The target is an SRPBCC domain-containing protein from Bacteroidota.

Target sequence: MKIPDKPVGLTKDAGWQFGLRKTVPYSLEAVWDFLFSAEGLKHWLGALEEELEIKKPFKTNEGVEGMIRLLTPYSHVRMSWKKNGWENISTVQVRVLNNGEKTTISFHHEKLLNEQQREEVQEYWNEKMTALETALAKTFEPK

Starting nanobody, numbered sequentially along the chain: EVQLVESGGGLVQAGGSLRLSCVASGITGKSPSWAWYRQPPGNERDWVATIYLAIRSYADSVKGRFTVSRDNAKNTLYLQMNSLEPEDTATYYCWDLTYRIWGQGTLVTVSS

Every structure and outcome here is a computed prediction, and none has been measured.

## Trial 1: Phenylalanine at 53

The model says L53F weakens the interface with the target. In the starting design, our first baseline, the binder's Leu53 sits in the CDR2 loop and rests against Asp33 and Phe36 on a target helix. With phenylalanine there, no reliable binding pose emerges. The rigid ring may be too bulky for the spot, though there are no new contacts to check that against.

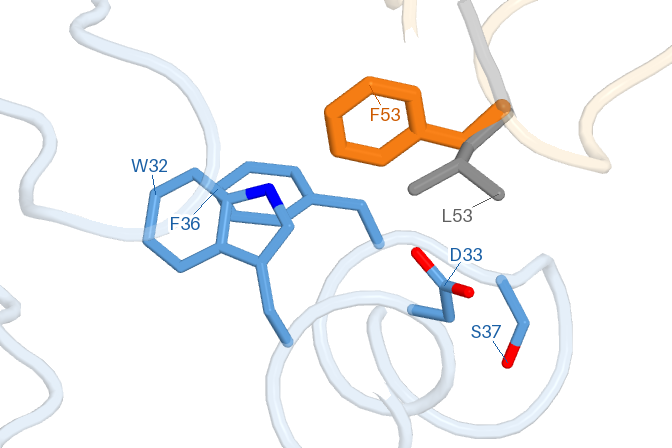
L53F near the target's Trp32, Asp33, Phe36 and Ser37, with the old side chain in gray, the new one in orange and target residues in blue. In every panel, a dashed line is a polar contact in that particular model; the text goes by what most predictions agree on, which may be fewer bonds.

## Trial 2: Threonine at 53

A quick pass on L53T predicts that it hurts binding, and again the model cannot place the binder with confidence. Threonine is shorter and more polar than leucine, so it would probably cover less of the target's Phe36. With both a larger and a smaller residue faring worse, this position seems to need a particular shape.

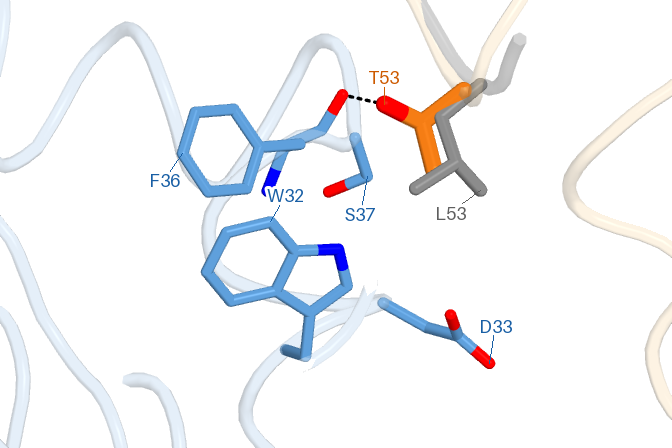
L53T beside the target's Trp32, Asp33, Phe36 and Ser37.

## Trial 3: Positions 53 and 56

If L53A and R56T are made together, predicted binding is poorer. Alanine removes most of the side chain that meets the target helix. Farther along CDR2, the baseline's Arg56 forms a salt bridge with the target's Glu51, while its backbone hydrogen-bonds to the target's Leu52 and Ile54. Threonine cannot form that bridge. The variant has no dependable pose, and either change could be responsible.

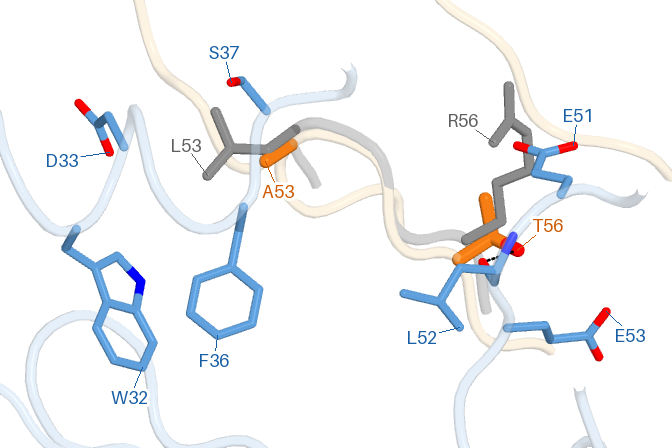
L53A and R56T, with the target's Asp33, Phe36 and Glu51 among the residues drawn.

## Trial 4: Positions 50 and 97

With T50I and L97M, the binder's predicted hold on the target is about the same. Position 50 is in CDR2 and position 97 in CDR3, and neither touches the target consistently before or after the change. That likely explains the indifference. The starting design remains the baseline.

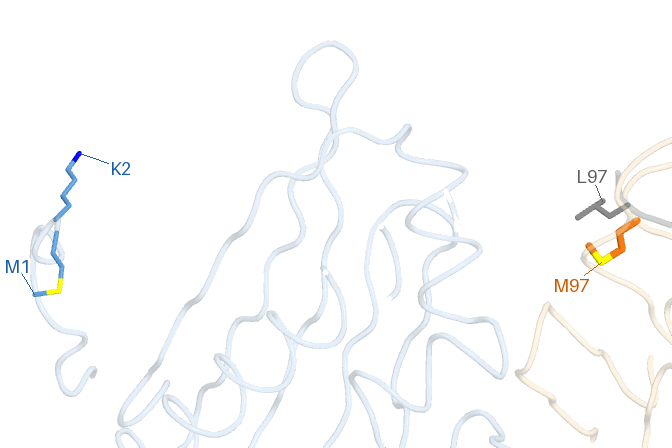
L97M with the target's Met1 and Lys2.

## Trial 5: Positions 53 and 55

The L53I, I55R variant loses predicted affinity. The baseline's Ile55 nestles among the target's Phe36, Leu52 and Ile54, a hydrophobic patch where helix and loop meet. Arginine would bring a charge into that oily setting, which is usually costly. But the binder's Leu53 changes too, and the pose becomes uncertain, so the loss cannot be assigned to arginine alone.

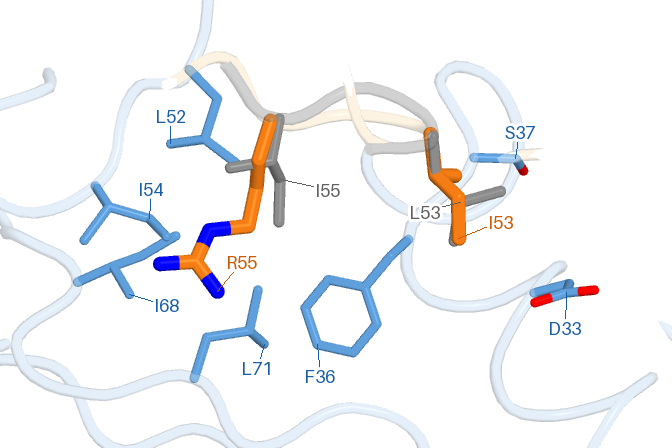
L53I and I55R, with the variant laid onto the earlier design's pose, near the target's Asp33, Phe36, Leu52 and Ile54.

## Trial 6: Positions 33, 52 and 97

The model says S33R, Y52R and L97F together weaken the interface. Of the binder residues replaced, only Tyr52 has steady target contacts: it hydrogen-bonds to the target's Trp32 and lies against Leu71 and Pro73. Trading its flat ring for a flexible, charged chain is a plausible cause. However, no trustworthy pose remains, and the larger side chains in CDR1 and CDR3 could also interfere.

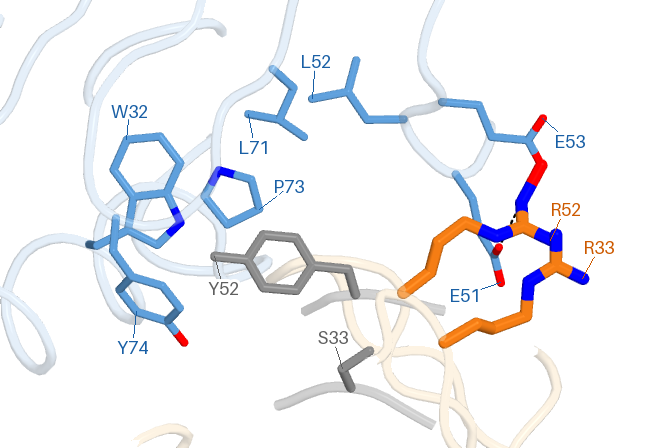
S33R and Y52R, with target residues including Trp32, Leu71, Pro73 and Tyr74.

## Trial 7: Positions 28 and 56

A quick pass on T28D with R56L predicts much stronger binding. The binder's Leu56 gives up the salt bridge to the target's Glu51 but still touches that residue, and now meets Glu53 as well. The backbone hydrogen bonds to the target's Leu52 and Ile54 survive.

Leucine between glutamates may look odd, but glutamate has a nonpolar stem to lean on, and exposed salt bridges often add little because water competes for the charges. Position 28, in CDR1, has no steady target contact either way. That makes R56L the likelier contributor, though the trial does not separate them. Both changes enter the baseline.

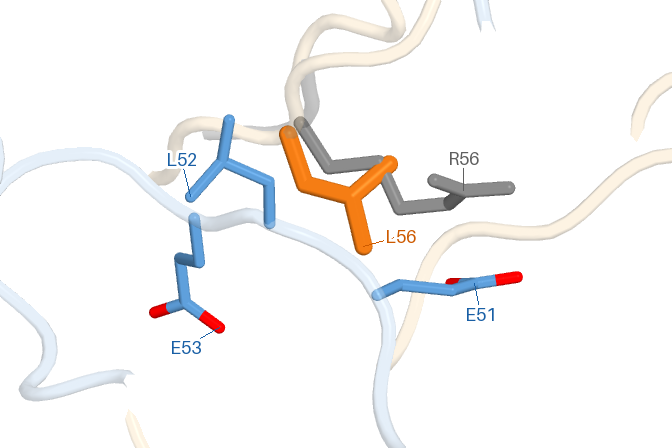
R56L alongside the target's Glu51, Leu52 and Glu53.

## Trial 8: Isoleucine at 53

If L53I is made alone, predicted binding is poorer. The binder's Ile53 still meets the target's Asp33 and Phe36 and adds Ser37, but the neighboring binder residue Ala54 loses touch with the target's Ala38. Isoleucine has the same atoms as leucine but branches closer to the backbone, which may nudge the loop out of its fit against the helix. Leu53 stays.

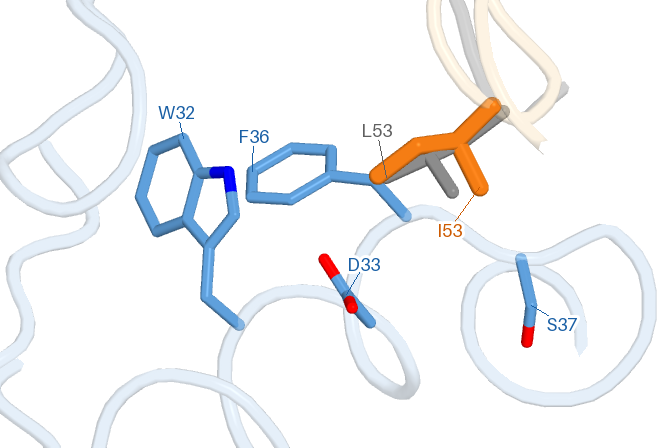
L53I with the target's Trp32, Asp33, Phe36 and Ser37.

## Trial 9: Positions 52, 56 and 58

With Y52L, L56D and Y58D, the predicted hold loosens sharply, and the model finds no convincing pose. Leucine at binder position 52 has no side-chain group to hydrogen-bond with the target's Trp32. The aspartates replace Leu56, which lies against the target's Glu51 and Glu53, and Tyr58, which also touches Glu53. Putting negative charges beside an acidic loop probably causes repulsion, though the share due to each change is unknown.

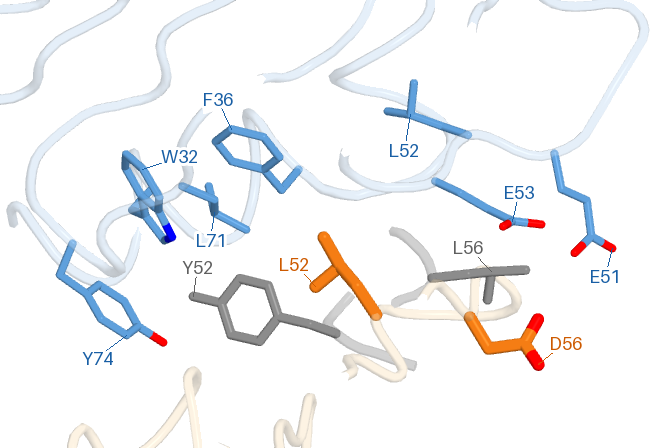
Y52L and L56D, with the target's Trp32, Glu51 and Glu53 among the residues shown.

## Trial 10: Histidine at 52

The Y52H variant gains predicted affinity. The binder's His52 keeps the hydrogen bond to the target's Trp32 and the contacts with Leu71 and Pro73, and it adds Tyr74. Nearby, the binder's Leu53 now reaches the target's Trp32, and the binder's Ile55 reaches Leu71.

Histidine preserves a flat, hydrogen-bonding ring in a smaller package, which may let the whole loop settle more snugly. Y52H joins the baseline.

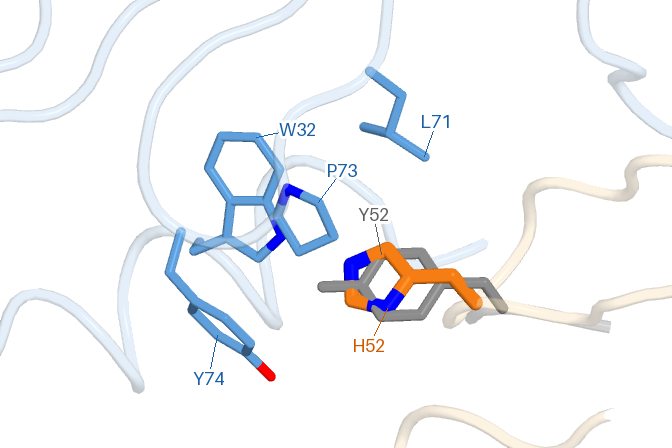
Y52H among the target's Trp32, Leu71, Pro73 and Tyr74.

## Trial 11: Positions 34, 54 and 55

The model says W34M, A54Q and I55V together strengthen the interface. The binder's Gln54 keeps alanine's backbone hydrogen bond to the target's Phe36 and its contacts with Ser37 and Ala38. The longer residue also lies against Phe36 and extends to Leu41. The binder's Val55 stays in the hydrophobic patch of the target's Phe36, Leu52, Ile54 and Leu71, although it no longer reaches Ile68.

Position 34, in CDR1, makes no steady target contact as either residue. Elsewhere, the binder's Lys30 gains a salt bridge to the target's Asp33, while the binder's Leu53 slips away from Trp32. Broader coverage of the helical surface and the new bridge could both help, but no single change can take the credit. All three are carried forward.

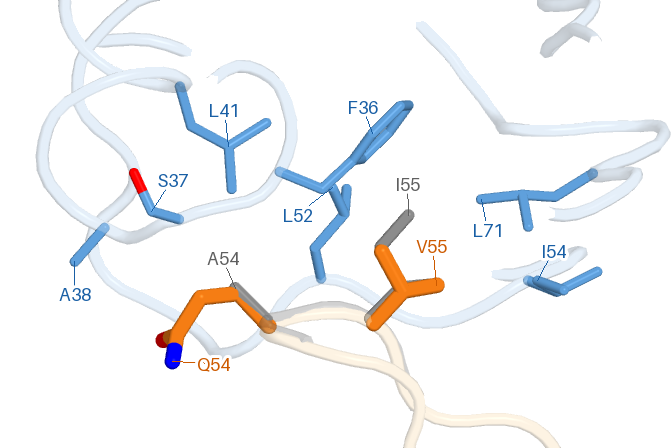
A54Q and I55V with the target's Phe36, Ser37, Ala38, Leu41, Leu52, Ile54 and Leu71.

## Trial 12: Positions 30 and 52

A quick pass on K30L with H52Y predicts much weaker binding. The binder's Leu30 cannot form the salt bridge to the target's Asp33 and makes no steady contact in its place. The restored Tyr52 hydrogen-bonds to the target's Trp32 and Asp33 and lies against Trp32, Phe36 and Pro73, but it loses Tyr74. The binder's Gln54 also sits less closely against the target's Phe36.

Tyrosine looks well connected here, a reminder that extra contacts need not mean a better fit. Trial 10 favored histidine, so the reversal probably contributes, perhaps along with the lost bridge. Neither change is kept.

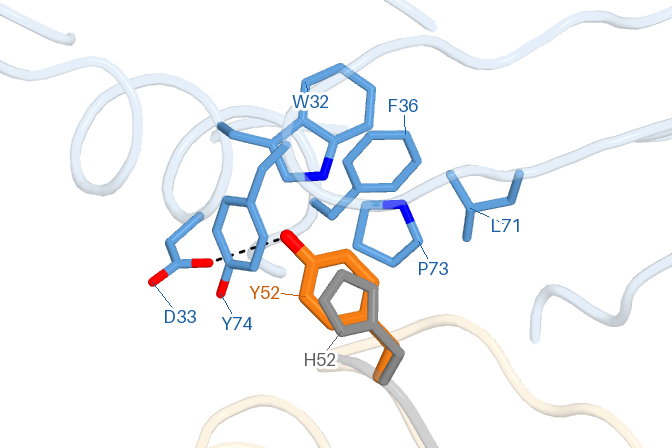
H52Y with the target's Trp32, Asp33, Phe36, Leu71, Pro73 and Tyr74.

## Trial 13: Alanine at 56

If L56A is made, predicted binding is poorer. The binder's Ala56 retains the backbone hydrogen bonds to the target's Leu52 and Ile54 but loses the contacts with Glu51 and Glu53. Since nothing else is changed, this suggests that leucine's side chain adds something useful to the backbone pairing. Leu56 stays.

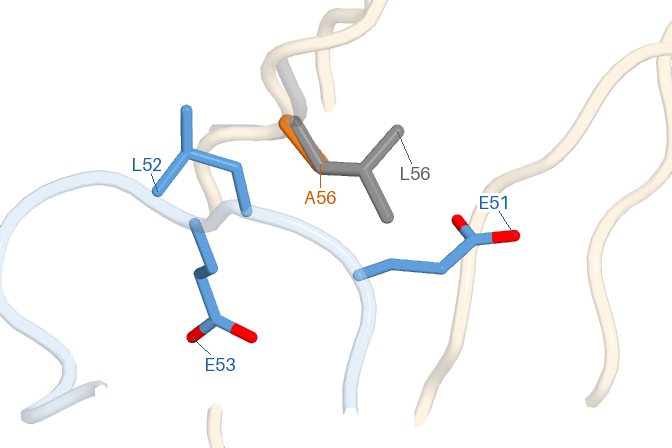
L56A next to the target's Glu51, Leu52 and Glu53.

## Trial 14: Glutamine at 52

With H52Q, the predicted hold loosens greatly, and the binder has no reliable pose. Glutamine can hydrogen-bond and is close to histidine in size, but it lacks the ring that sits against the target's Pro73 and Tyr74. Hydrogen-bonding ability alone is apparently insufficient, and a compact, rigid ring may be what suits this site. His52 stays.

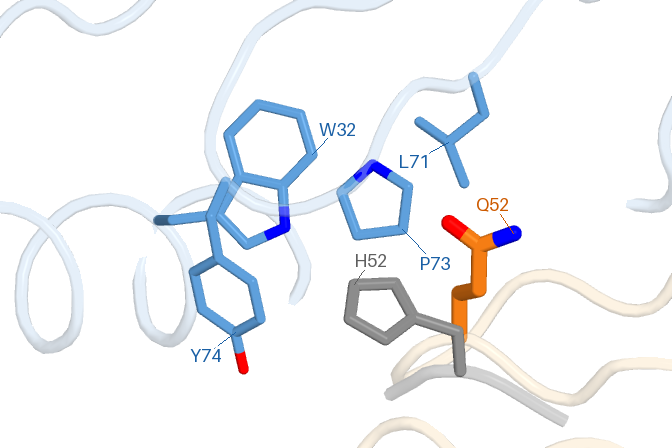
H52Q near the target's Trp32, Leu71, Pro73 and Tyr74.

## Trial 15: Positions 30, 56 and 99

The K30L, L56K, Y99R variant loses predicted affinity. The binder's Lys56 forms a salt bridge with the target's Glu51 and keeps the backbone hydrogen bonds, but it gives up the contact with Glu53, much like the original arginine. K30L again removes the bridge to the target's Asp33. Position 99, in CDR3, has no steady target contact before or after, while the binder's His52 picks up the target's Leu71.

The new contacts apparently do not make up for what is lost, though the changes cannot be weighed separately. None is kept.

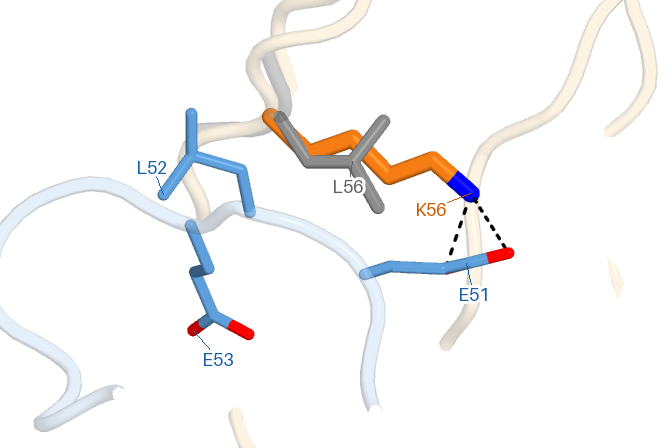
L56K beside the target's Glu51, Leu52 and Glu53.

## What this target wants

The best design is the one from trial 11, carrying T28D, W34M, Y52H, A54Q, I55V and R56L. It has a confidently modelled interface and is predicted to bind far better than the starting design.

Final sequence: EVQLVESGGGLVQAGGSLRLSCVASGIDGKSPSMAWYRQPPGNERDWVATIHLQVLSYADSVKGRFTVSRDNAKNTLYLQMNSLEPEDTATYYCWDLTYRIWGQGTLVTVSS

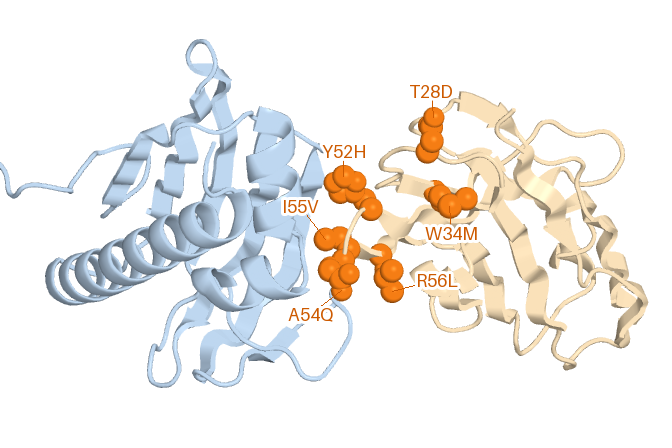
The whole final complex, with the target in pale blue, the binder in pale orange and side chains that differ from the start as orange spheres.

The predictions favor an interface carried by binder positions 52 to 58 in CDR2. Backbone hydrogen bonds anchor it, from binder position 54 to the target's Phe36 and from position 56 to the target's Leu52 and Ile54.

Around those anchors, binder position 52 does best with histidine, a small ring that hydrogen-bonds to the target's Trp32 and meets Pro73 and Tyr74. Position 53 prefers leucine against the target's Asp33 and Phe36. Position 54 accommodates glutamine reaching toward the target's Leu41, and position 55 suits a branched hydrophobic residue such as valine, though these two were only introduced together and alongside W34M. Position 56 favors leucine across the target's Glu51 and Glu53. The binder's Ser57 and Tyr58 round out the surface at the target's Ile54 and Glu53, respectively, and Lys30 in CDR1 seems worth keeping for its salt bridge to Asp33.

The predictions argue against replacing the binder's Leu53, even with isoleucine, removing the ring at 52, or trimming 56 to alanine. With less certainty, because the changes came in groups, they also discourage a charge at 55, acidic residues at 56 and 58, and giving up Leu56 for a salt bridge.